What a glutaredoxin helix asks of an antibody, one step at a time

The surface this antibody covers is a mixed one: part of a helix and the loops beside it, with greasy side chains sitting among positive and negative charges. It belongs to a glutaredoxin from Herpetosiphon, one of a family of small proteins that carry out thiol redox chemistry. Every structure and binding result described here is computed; nothing was measured in a lab.

Target, glutaredoxin: MDWQLYMRPGCHLCDEAEQWLEALAHEFQAQLVCINILDDITVYERYKYKIPVLQIAAQSWYYPFNETTIRNALNSIPNPNQGV

Starting antibody, heavy and light variable domains: VH: QVQLQQSDAELVKPGASVKISCKASGYTFTDYNMHWVKQKPEQGLEWIGYIEPESGDTKYNEKFKGKATLTADKSSSTAYMQLNSLTSEDSAVYFCKMGAYGYWGQGTTLTVSS VL: DIVMTQSQKFMSTSLGNRVSVTCKASQNVLDLVAWFQQKPGQSPKTLIYSASTRASGVPDRFTGSGSGTDFTLTINNVQSEDLAEYFCQQDTQGTVTFGGGTKLEIK

Residues are numbered sequentially along each chain. On the target, the helix offers Leu38, Asp39, Ile41, Thr42, Tyr44, Glu45 and Arg46, while loops supply Arg8, Asp40, Lys48 and Tyr49. In the starting model, heavy Asp31 forms a salt bridge with target Arg46, and heavy Tyr32 lies against Thr42 and Glu45. Heavy Tyr101 covers Ile41, Tyr44, Glu45 and Lys48. On the light chain, Asp31 pairs with target Arg8, Asp91 pairs with target Lys48, Ser50 hydrogen-bonds to Arg8, and Tyr49 reaches the helix. This is the first template. Each step makes two changes to the current template, so credit or blame is usually shared.

Claim: with heavy G99L and heavy Y101W, the antibody binds better than the template. Agree or disagree?

Prediction: Disagree; it binds worse, and the template stays. Both changes are in CDR-H3. Gly99 only grazes target Glu45, but Tyr101 packs on four target residues and hydrogen-bonds to Glu45 and Lys48. The model finds no reliable placement for either new side chain. Both are larger than what they replace, so crowding is a plausible inference.

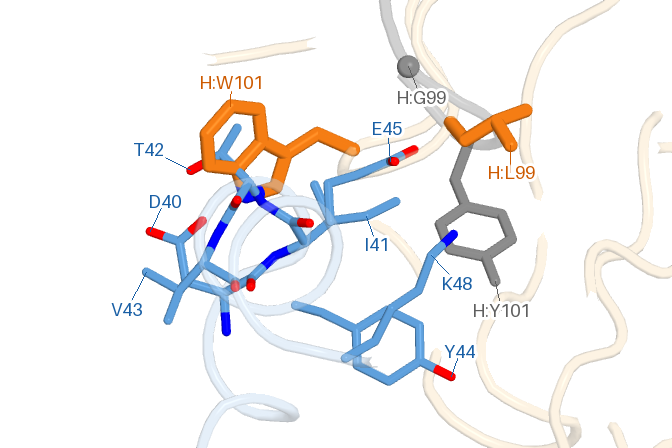
Heavy Y101W and G99L laid onto the template's pose, with the old side chains gray, the new ones orange and target residues including Ile41, Tyr44, Glu45 and Lys48 blue. Only one of the repeated predictions is pictured each time, with dashes for its possible hydrogen bonds; the discussion ignores those that don't recur across predictions.

Which direction does binding move with light D31E and light D91Y?

Prediction: Downward, so the template is kept. In the template, Asp31 in CDR-L1 forms a salt bridge with target Arg8, and Asp91 in CDR-L3 forms one with target Lys48 while also hydrogen-bonding to target Tyr49. Neither replacement gets a trustworthy position. D31E keeps the negative charge but lengthens the side chain; D91Y removes a charge that faces a lysine, which probably hurts.

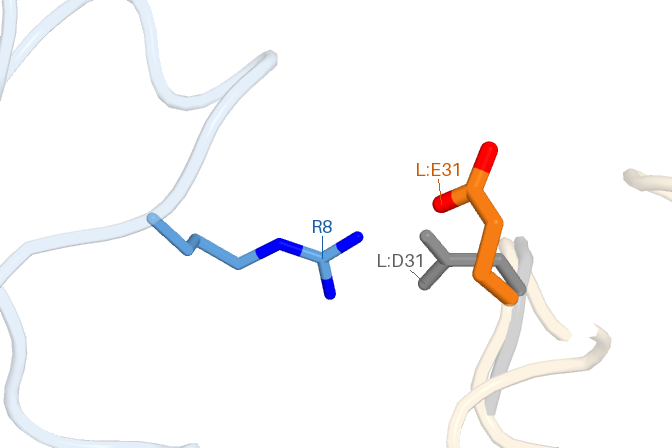
Light D31E laid onto the template's pose, near target Arg8.

How does the variant with heavy Y32N and light Q93I bind, compared with the template?

Prediction: More tightly, and it becomes the new template. Heavy Tyr32, in CDR-H1, lies against target Thr42 and Glu45. Asn32 gives up that packing, and its side chain hydrogen-bonds to the backbone of Arg46 instead. Light residue 93, in CDR-L3, has little contact before or after. Elsewhere, the backbone of heavy Gly102 gains a hydrogen bond to Glu45, while heavy Tyr101 loses its bond to Lys48. A small polar side chain seems to suit this spot, though the two changes were not separated.

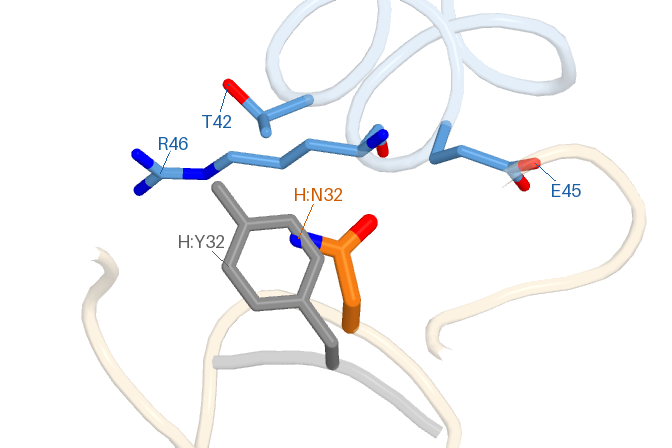
Heavy Y32N beside target Thr42, Glu45 and Arg46.

Are heavy A100G and light D31N tolerated without loss of affinity?

Prediction: No, affinity is lost, and the template stands. Heavy Ala100 uses its backbone to hydrogen-bond to target Glu45, and light Asp31 holds target Arg8 through a salt bridge. The model cannot settle either new residue. Asparagine is close to aspartate in size but has no charge, so a missing partner for Arg8 is a reasonable suspicion.

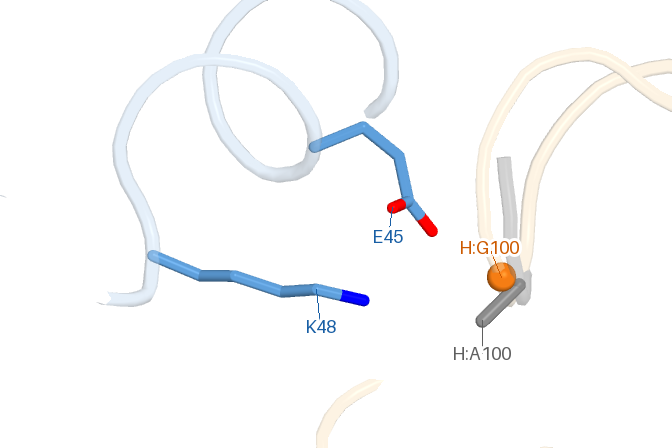
Heavy A100G near target Glu45 and Lys48.

Working through a panel of designs, I would value your view: do light Y49F and light S50Y make the antibody stick better to the target?

Prediction: No, they make binding worse, and the template is unchanged. Light Tyr49, a framework residue, packs on target Ile41 and Tyr44 and hydrogen-bonds through its side chain to the backbone of Leu38 and Ile41. Next to it, Ser50 in CDR-L2 hydrogen-bonds to Arg8 and touches Tyr44. Neither new residue is placed with confidence. Y49F removes a hydroxyl, and S50Y puts a bulky ring where a small polar group sat; either could be at fault.

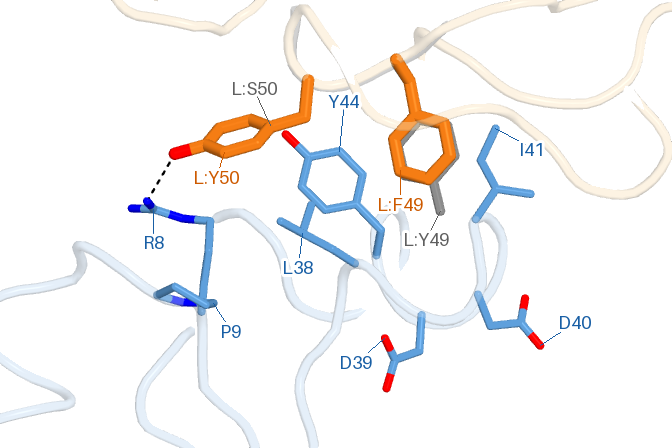
Light Y49F and S50Y near target Arg8, Leu38, Ile41 and Tyr44.

Will the target be bound less tightly after light D31S and light G94Y?

Prediction: Yes, far less tightly, so the template remains. Asp31 again gives up its salt bridge with target Arg8, this time to a short, neutral serine. Gly94, in CDR-L3, has only slight contact with target Tyr49, and tyrosine is a very large substitute for it. The model offers no dependable position for either residue. Lost charge and added bulk are both possible reasons.

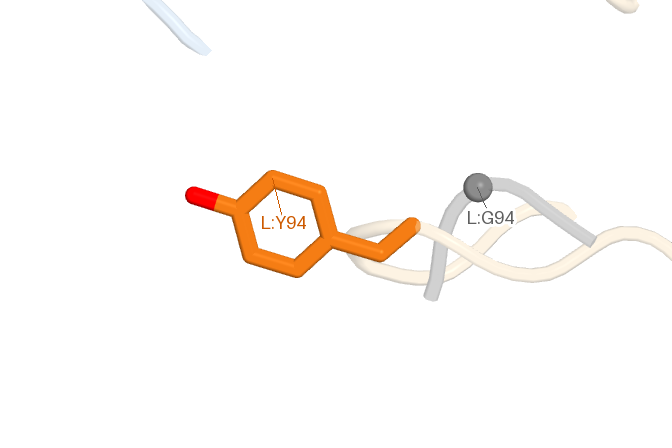
Light G94Y in its modelled position, with no target residue close enough to be drawn.

Claim: heavy G102V together with light Y49F gives a better binder than the template. Agree or disagree?

Prediction: Disagree; the two are about equal, and the template is retained. Heavy Gly102 loses its backbone hydrogen bond to target Glu45, but Val102 packs on Ile41 and Thr42. Light Phe49 loses the hydroxyl's bonds to the helix backbone yet still packs on Leu38, Ile41 and Tyr44. Light Thr46 also comes to rest on Ile41. The new nonpolar contact may offset the lost hydrogen bonds.

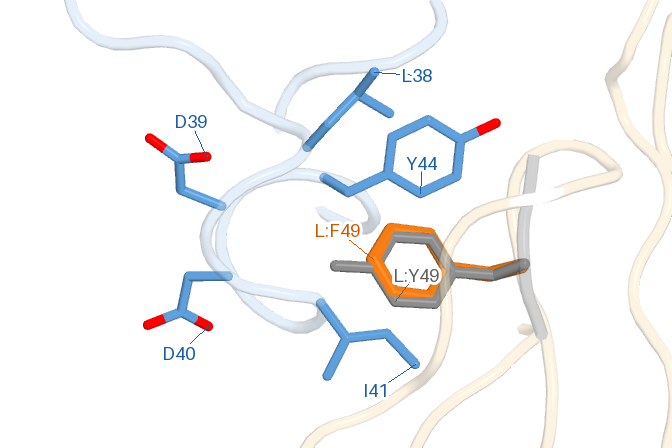
Light Y49F against target Leu38, Ile41 and Tyr44.

Which way does binding go with heavy Y101S and light T92F?

Prediction: Upward, by a large margin, and this becomes the template. Heavy Tyr101 packs on target Ile41, Tyr44 and Glu45. Ser101 drops that packing but keeps the backbone hydrogen bond to Glu45 and adds one from its side chain. Heavy Asn32 now also packs on Glu45 and Arg46 and hydrogen-bonds to the backbone of Thr42, while heavy Gly102 loses its bond to Glu45. Light Phe92 makes no lasting contact. One inference is that a smaller residue at 101 lets Asn32 sit closer, but this pair alone cannot prove it.

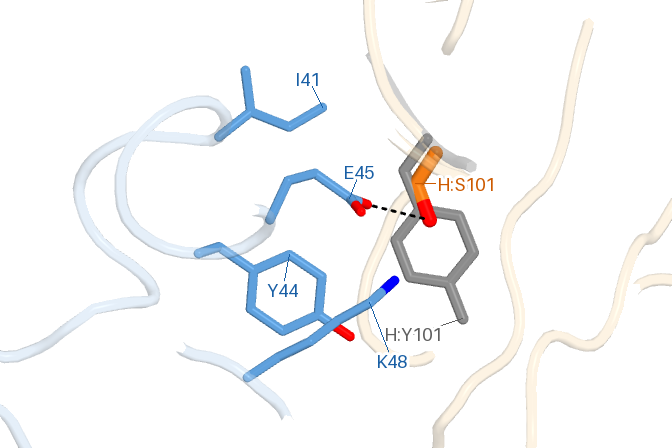
Heavy Y101S near target Ile41, Tyr44, Glu45 and Lys48.

Describe how the variant with heavy N32D and light S50L binds relative to the template.

Prediction: Much more weakly, so the template holds. Heavy Asn32 hydrogen-bonds to the backbone of target Thr42 and Arg46; Asp32 instead brings a negative charge near the negative Glu45. Light Leu50 packs on Ile41 but gives up Ser50's hydrogen bond to Arg8, and light Asp31 loses its salt bridge with that same arginine. Repulsion at Glu45 and poorer polar contact at Arg8 both fit the result.

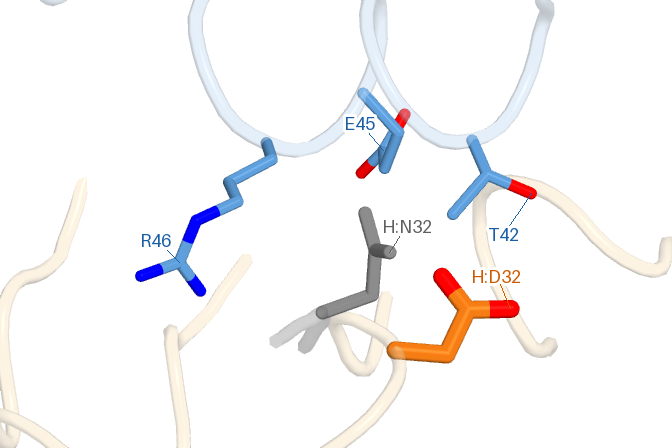
Heavy N32D beside target Thr42, Glu45 and Arg46.

Can the template take light L32Y and light F92T without losing affinity?

Prediction: Yes, and affinity even improves, so this is the new template. Light Leu32, in CDR-L1, only skims target Tyr44, Lys48 and Tyr49. Tyr32 packs on Lys48 and Tyr49, and its side chain hydrogen-bonds to the backbone of Lys48. Thr92 returns with just a slight touch on Tyr49, and the backbone of light Gly94 gains a hydrogen bond to Tyr49. The gain probably owes something to tyrosine's mix of ring and hydroxyl, though the changes came together.

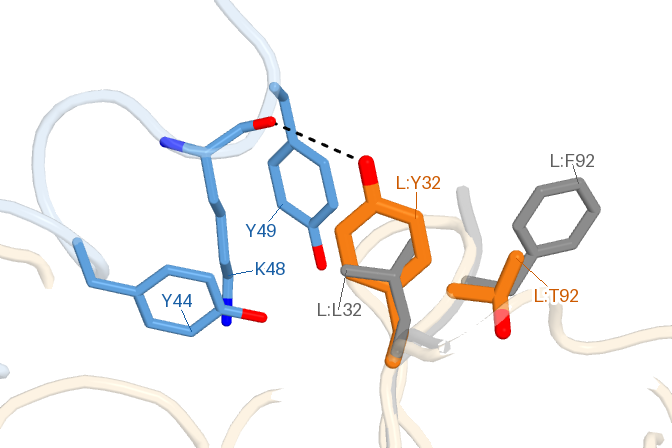
Light L32Y and F92T near target Tyr44, Lys48 and Tyr49.

Next in the panel: would light D31V and light D91Y help the antibody hold the target?

Prediction: No, they make binding far worse, and the template stays. Light Asp31 pairs with target Arg8. Light Asp91 pairs with target Lys48 and hydrogen-bonds to Tyr49, despite sitting near the like-charged Glu45. The model places neither Val31 nor Tyr91 with confidence. Removing two negative charges that face positive residues is the likely cost.

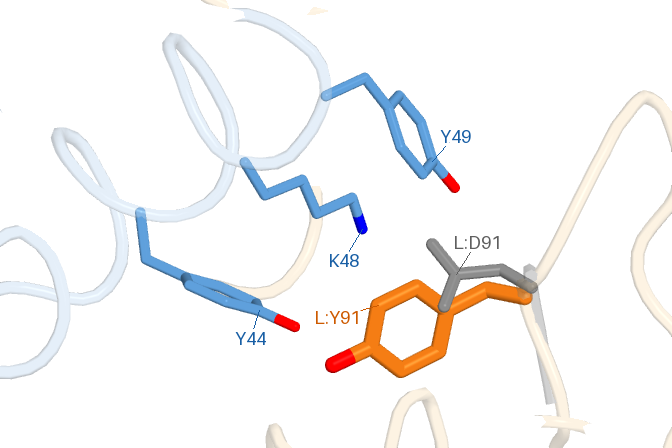
Light D91Y laid onto the template's pose, near target Tyr44, Lys48 and Tyr49.

Will the antibody hold the target less tightly after heavy G99S and heavy S101Y?

Prediction: Yes, far less tightly, so the template is kept. Ser99 packs on target Glu45, and Tyr101 recovers broad contact with Ile41, Tyr44, Glu45 and Lys48. Even so, heavy Asn32 loses its packing on Glu45 and its hydrogen bond to the backbone of Arg46, and heavy Asp31 no longer packs on Arg46. The larger side chain may disturb its CDR-H1 neighbors; more contact at one position does not guarantee a better prediction.

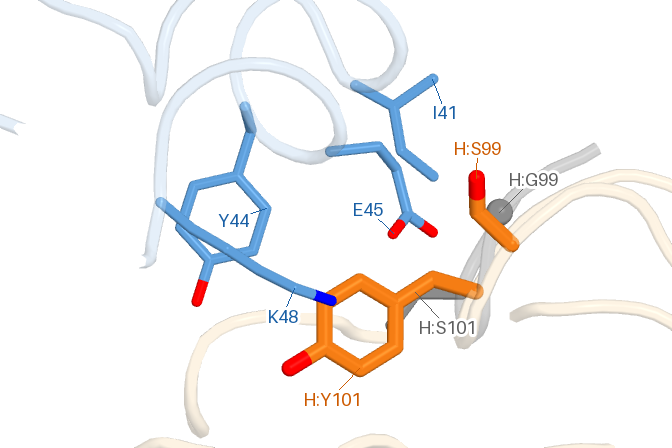
Heavy S101Y and G99S near target Ile41, Tyr44, Glu45 and Lys48.

Claim: heavy N32Y and light V96P improve on the template. Agree or disagree?

Prediction: Disagree; binding is far worse, and the template is untouched. Heavy Tyr32 still hydrogen-bonds to the backbone of target Thr42 and packs on Thr42, Glu45 and Arg46, but it loses Asn32's bond to the backbone of Arg46. Light residue 96, in CDR-L3, has no steady target contact either way, and light Thr46 gains packing on Ile41. These contacts do not explain so large a drop.

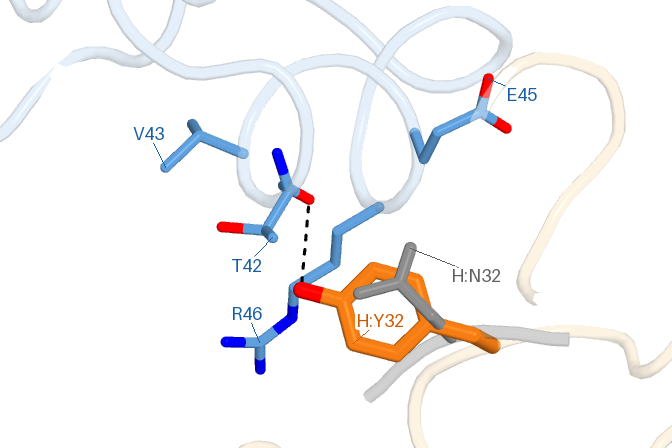
Heavy N32Y beside target Thr42, Glu45 and Arg46.

In which direction do heavy M98G and heavy Y103I push binding?

Prediction: Downward, and the template survives. In CDR-H3, Met98 packs on target Thr42 and Tyr103 on Ile41; Gly98 and Ile103 hold neither contact. Ser101 gains a backbone hydrogen bond to Thr42, but Ala100 loses its own to Glu45, and Asn32 loses its packing on Glu45 and its bond to the backbone of Arg46. Reduced side-chain bulk on the helix is a likely contributor.

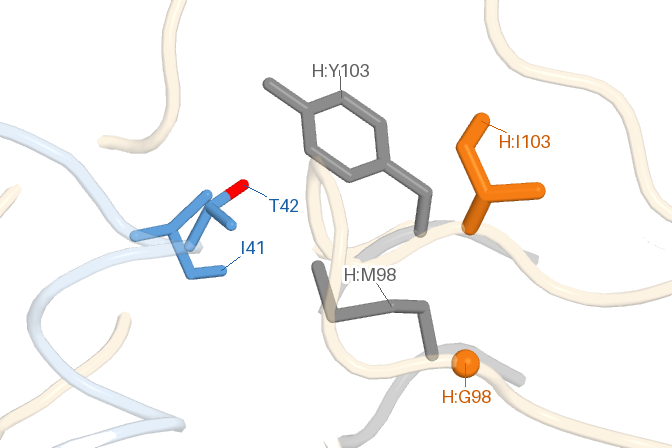
Heavy Y103I and M98G near target Ile41 and Thr42.

How does the antibody bind with heavy G102R and heavy Y103L, set against the template?

Prediction: Far more weakly, so nothing is carried forward. Gly102 barely meets target Ile41 and Glu45, whereas Arg102 packs on Ile41 and Thr42 and hydrogen-bonds to Thr42. Leu103, however, loses Tyr103's packing on Ile41. Heavy Asp31 and Asn32 also lose contacts with Arg46, and Asn32 its packing on Glu45. Arginine's bulk may be displacing its neighbors.

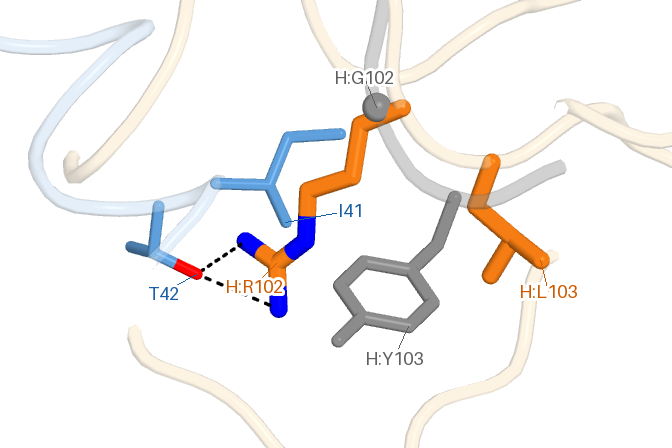
Heavy G102R and Y103L near target Ile41 and Thr42.

Are light Y49N and light I93V tolerated with affinity intact?

Prediction: No, affinity is lost, and the template stays. Light Asn49 still touches target Ile41 and Tyr44 but loses the packing on Leu38 and the hydrogen bonds to the backbone of Leu38 and Ile41. Residue 93 has only slight contact with target Tyr49 in both versions. The loss of an aromatic ring at 49 is the more likely cause.

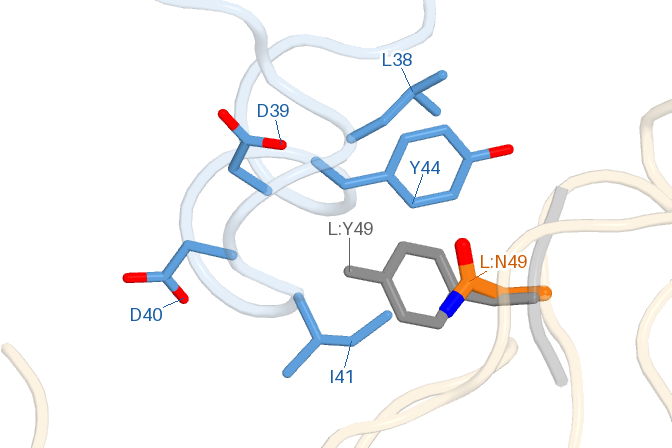
Light Y49N near target Leu38, Ile41 and Tyr44.

One more view, please: do heavy Y27G and heavy A100I make the antibody stick better?

Prediction: No, they make binding worse, and the template is not replaced. Tyr27, in CDR-H1, has a light touch on target Thr42 that glycine gives up. Ile100 keeps Ala100's backbone hydrogen bond to Glu45, yet heavy Asn32 loses its contacts with Glu45 and Arg46. Isoleucine's extra bulk, or the missing Tyr27 side chain, could be responsible.

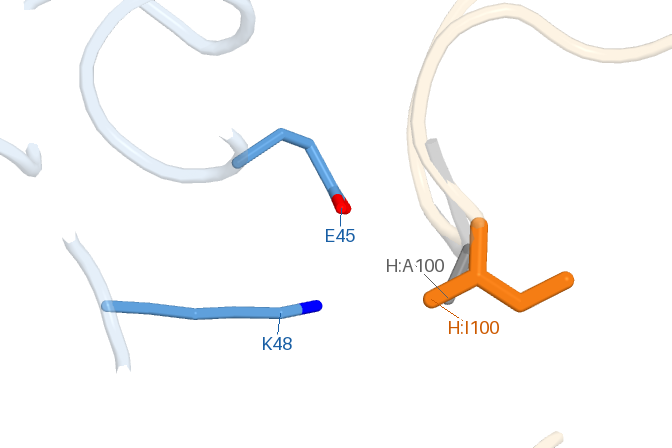
Heavy A100I near target Glu45 and Lys48.

The best design overall is therefore the template set by light L32Y and F92T. It differs from the start at four positions: heavy Asn32 and Ser101, and light Tyr32 and Ile93. It is predicted to bind far better than the starting antibody.

Final antibody, heavy and light variable domains: VH: QVQLQQSDAELVKPGASVKISCKASGYTFTDNNMHWVKQKPEQGLEWIGYIEPESGDTKYNEKFKGKATLTADKSSSTAYMQLNSLTSEDSAVYFCKMGASGYWGQGTTLTVSS VL: DIVMTQSQKFMSTSLGNRVSVTCKASQNVLDYVAWFQQKPGQSPKTLIYSASTRASGVPDRFTGSGSGTDFTLTINNVQSEDLAEYFCQQDTIGTVTFGGGTKLEIK

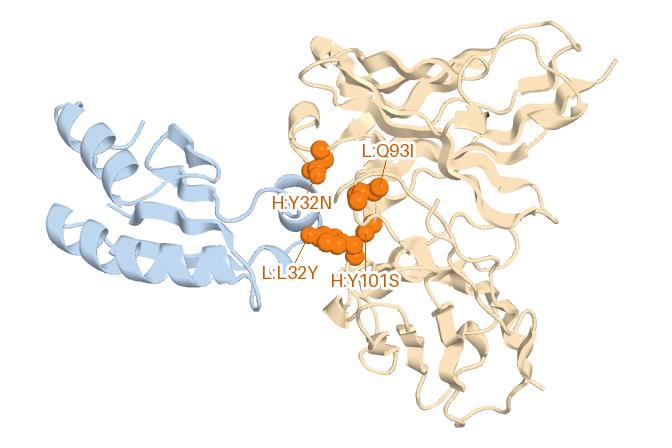
The whole final complex, with the target pale blue, the antibody pale orange and the side chains that differ from the start shown as orange spheres.

What does this target want from a binder? The predictions favor negative charge opposite its positive residues. Heavy Asp31 faces Arg46 and was never changed. Light Asp31 faces Arg8, and every replacement tried, even glutamate, came in a losing pair. Light Asp91 faces Lys48, and tyrosine there lost twice, each time alongside a change at light 31.

Near Glu45, they favor small, uncharged polar side chains: asparagine at heavy 32, rather than tyrosine or aspartate, and serine at heavy 101, rather than tyrosine or tryptophan. Heavy Ala100 is best left small but not reduced to glycine, though both changes tried there had partners. Over Ile41 and Thr42, heavy Tyr103 and Met98 look worth keeping. Heavy Gly102 accepted valine at no predicted cost in an earlier template, while arginine appeared in a much weaker pair.

On the light chain, position 49 wants an aromatic ring: phenylalanine held level in one pair and lost in another, and asparagine lost. Position 50 favors a small polar serine that can reach Arg8, and position 32 favors tyrosine against Lys48 and Tyr49. The things to avoid are negative charge added beside Glu45, bulk in the middle of CDR-H3, and the loss of the aspartates that face Arg8 and Lys48. Because changes came in pairs, these remain leanings of the model rather than settled rules.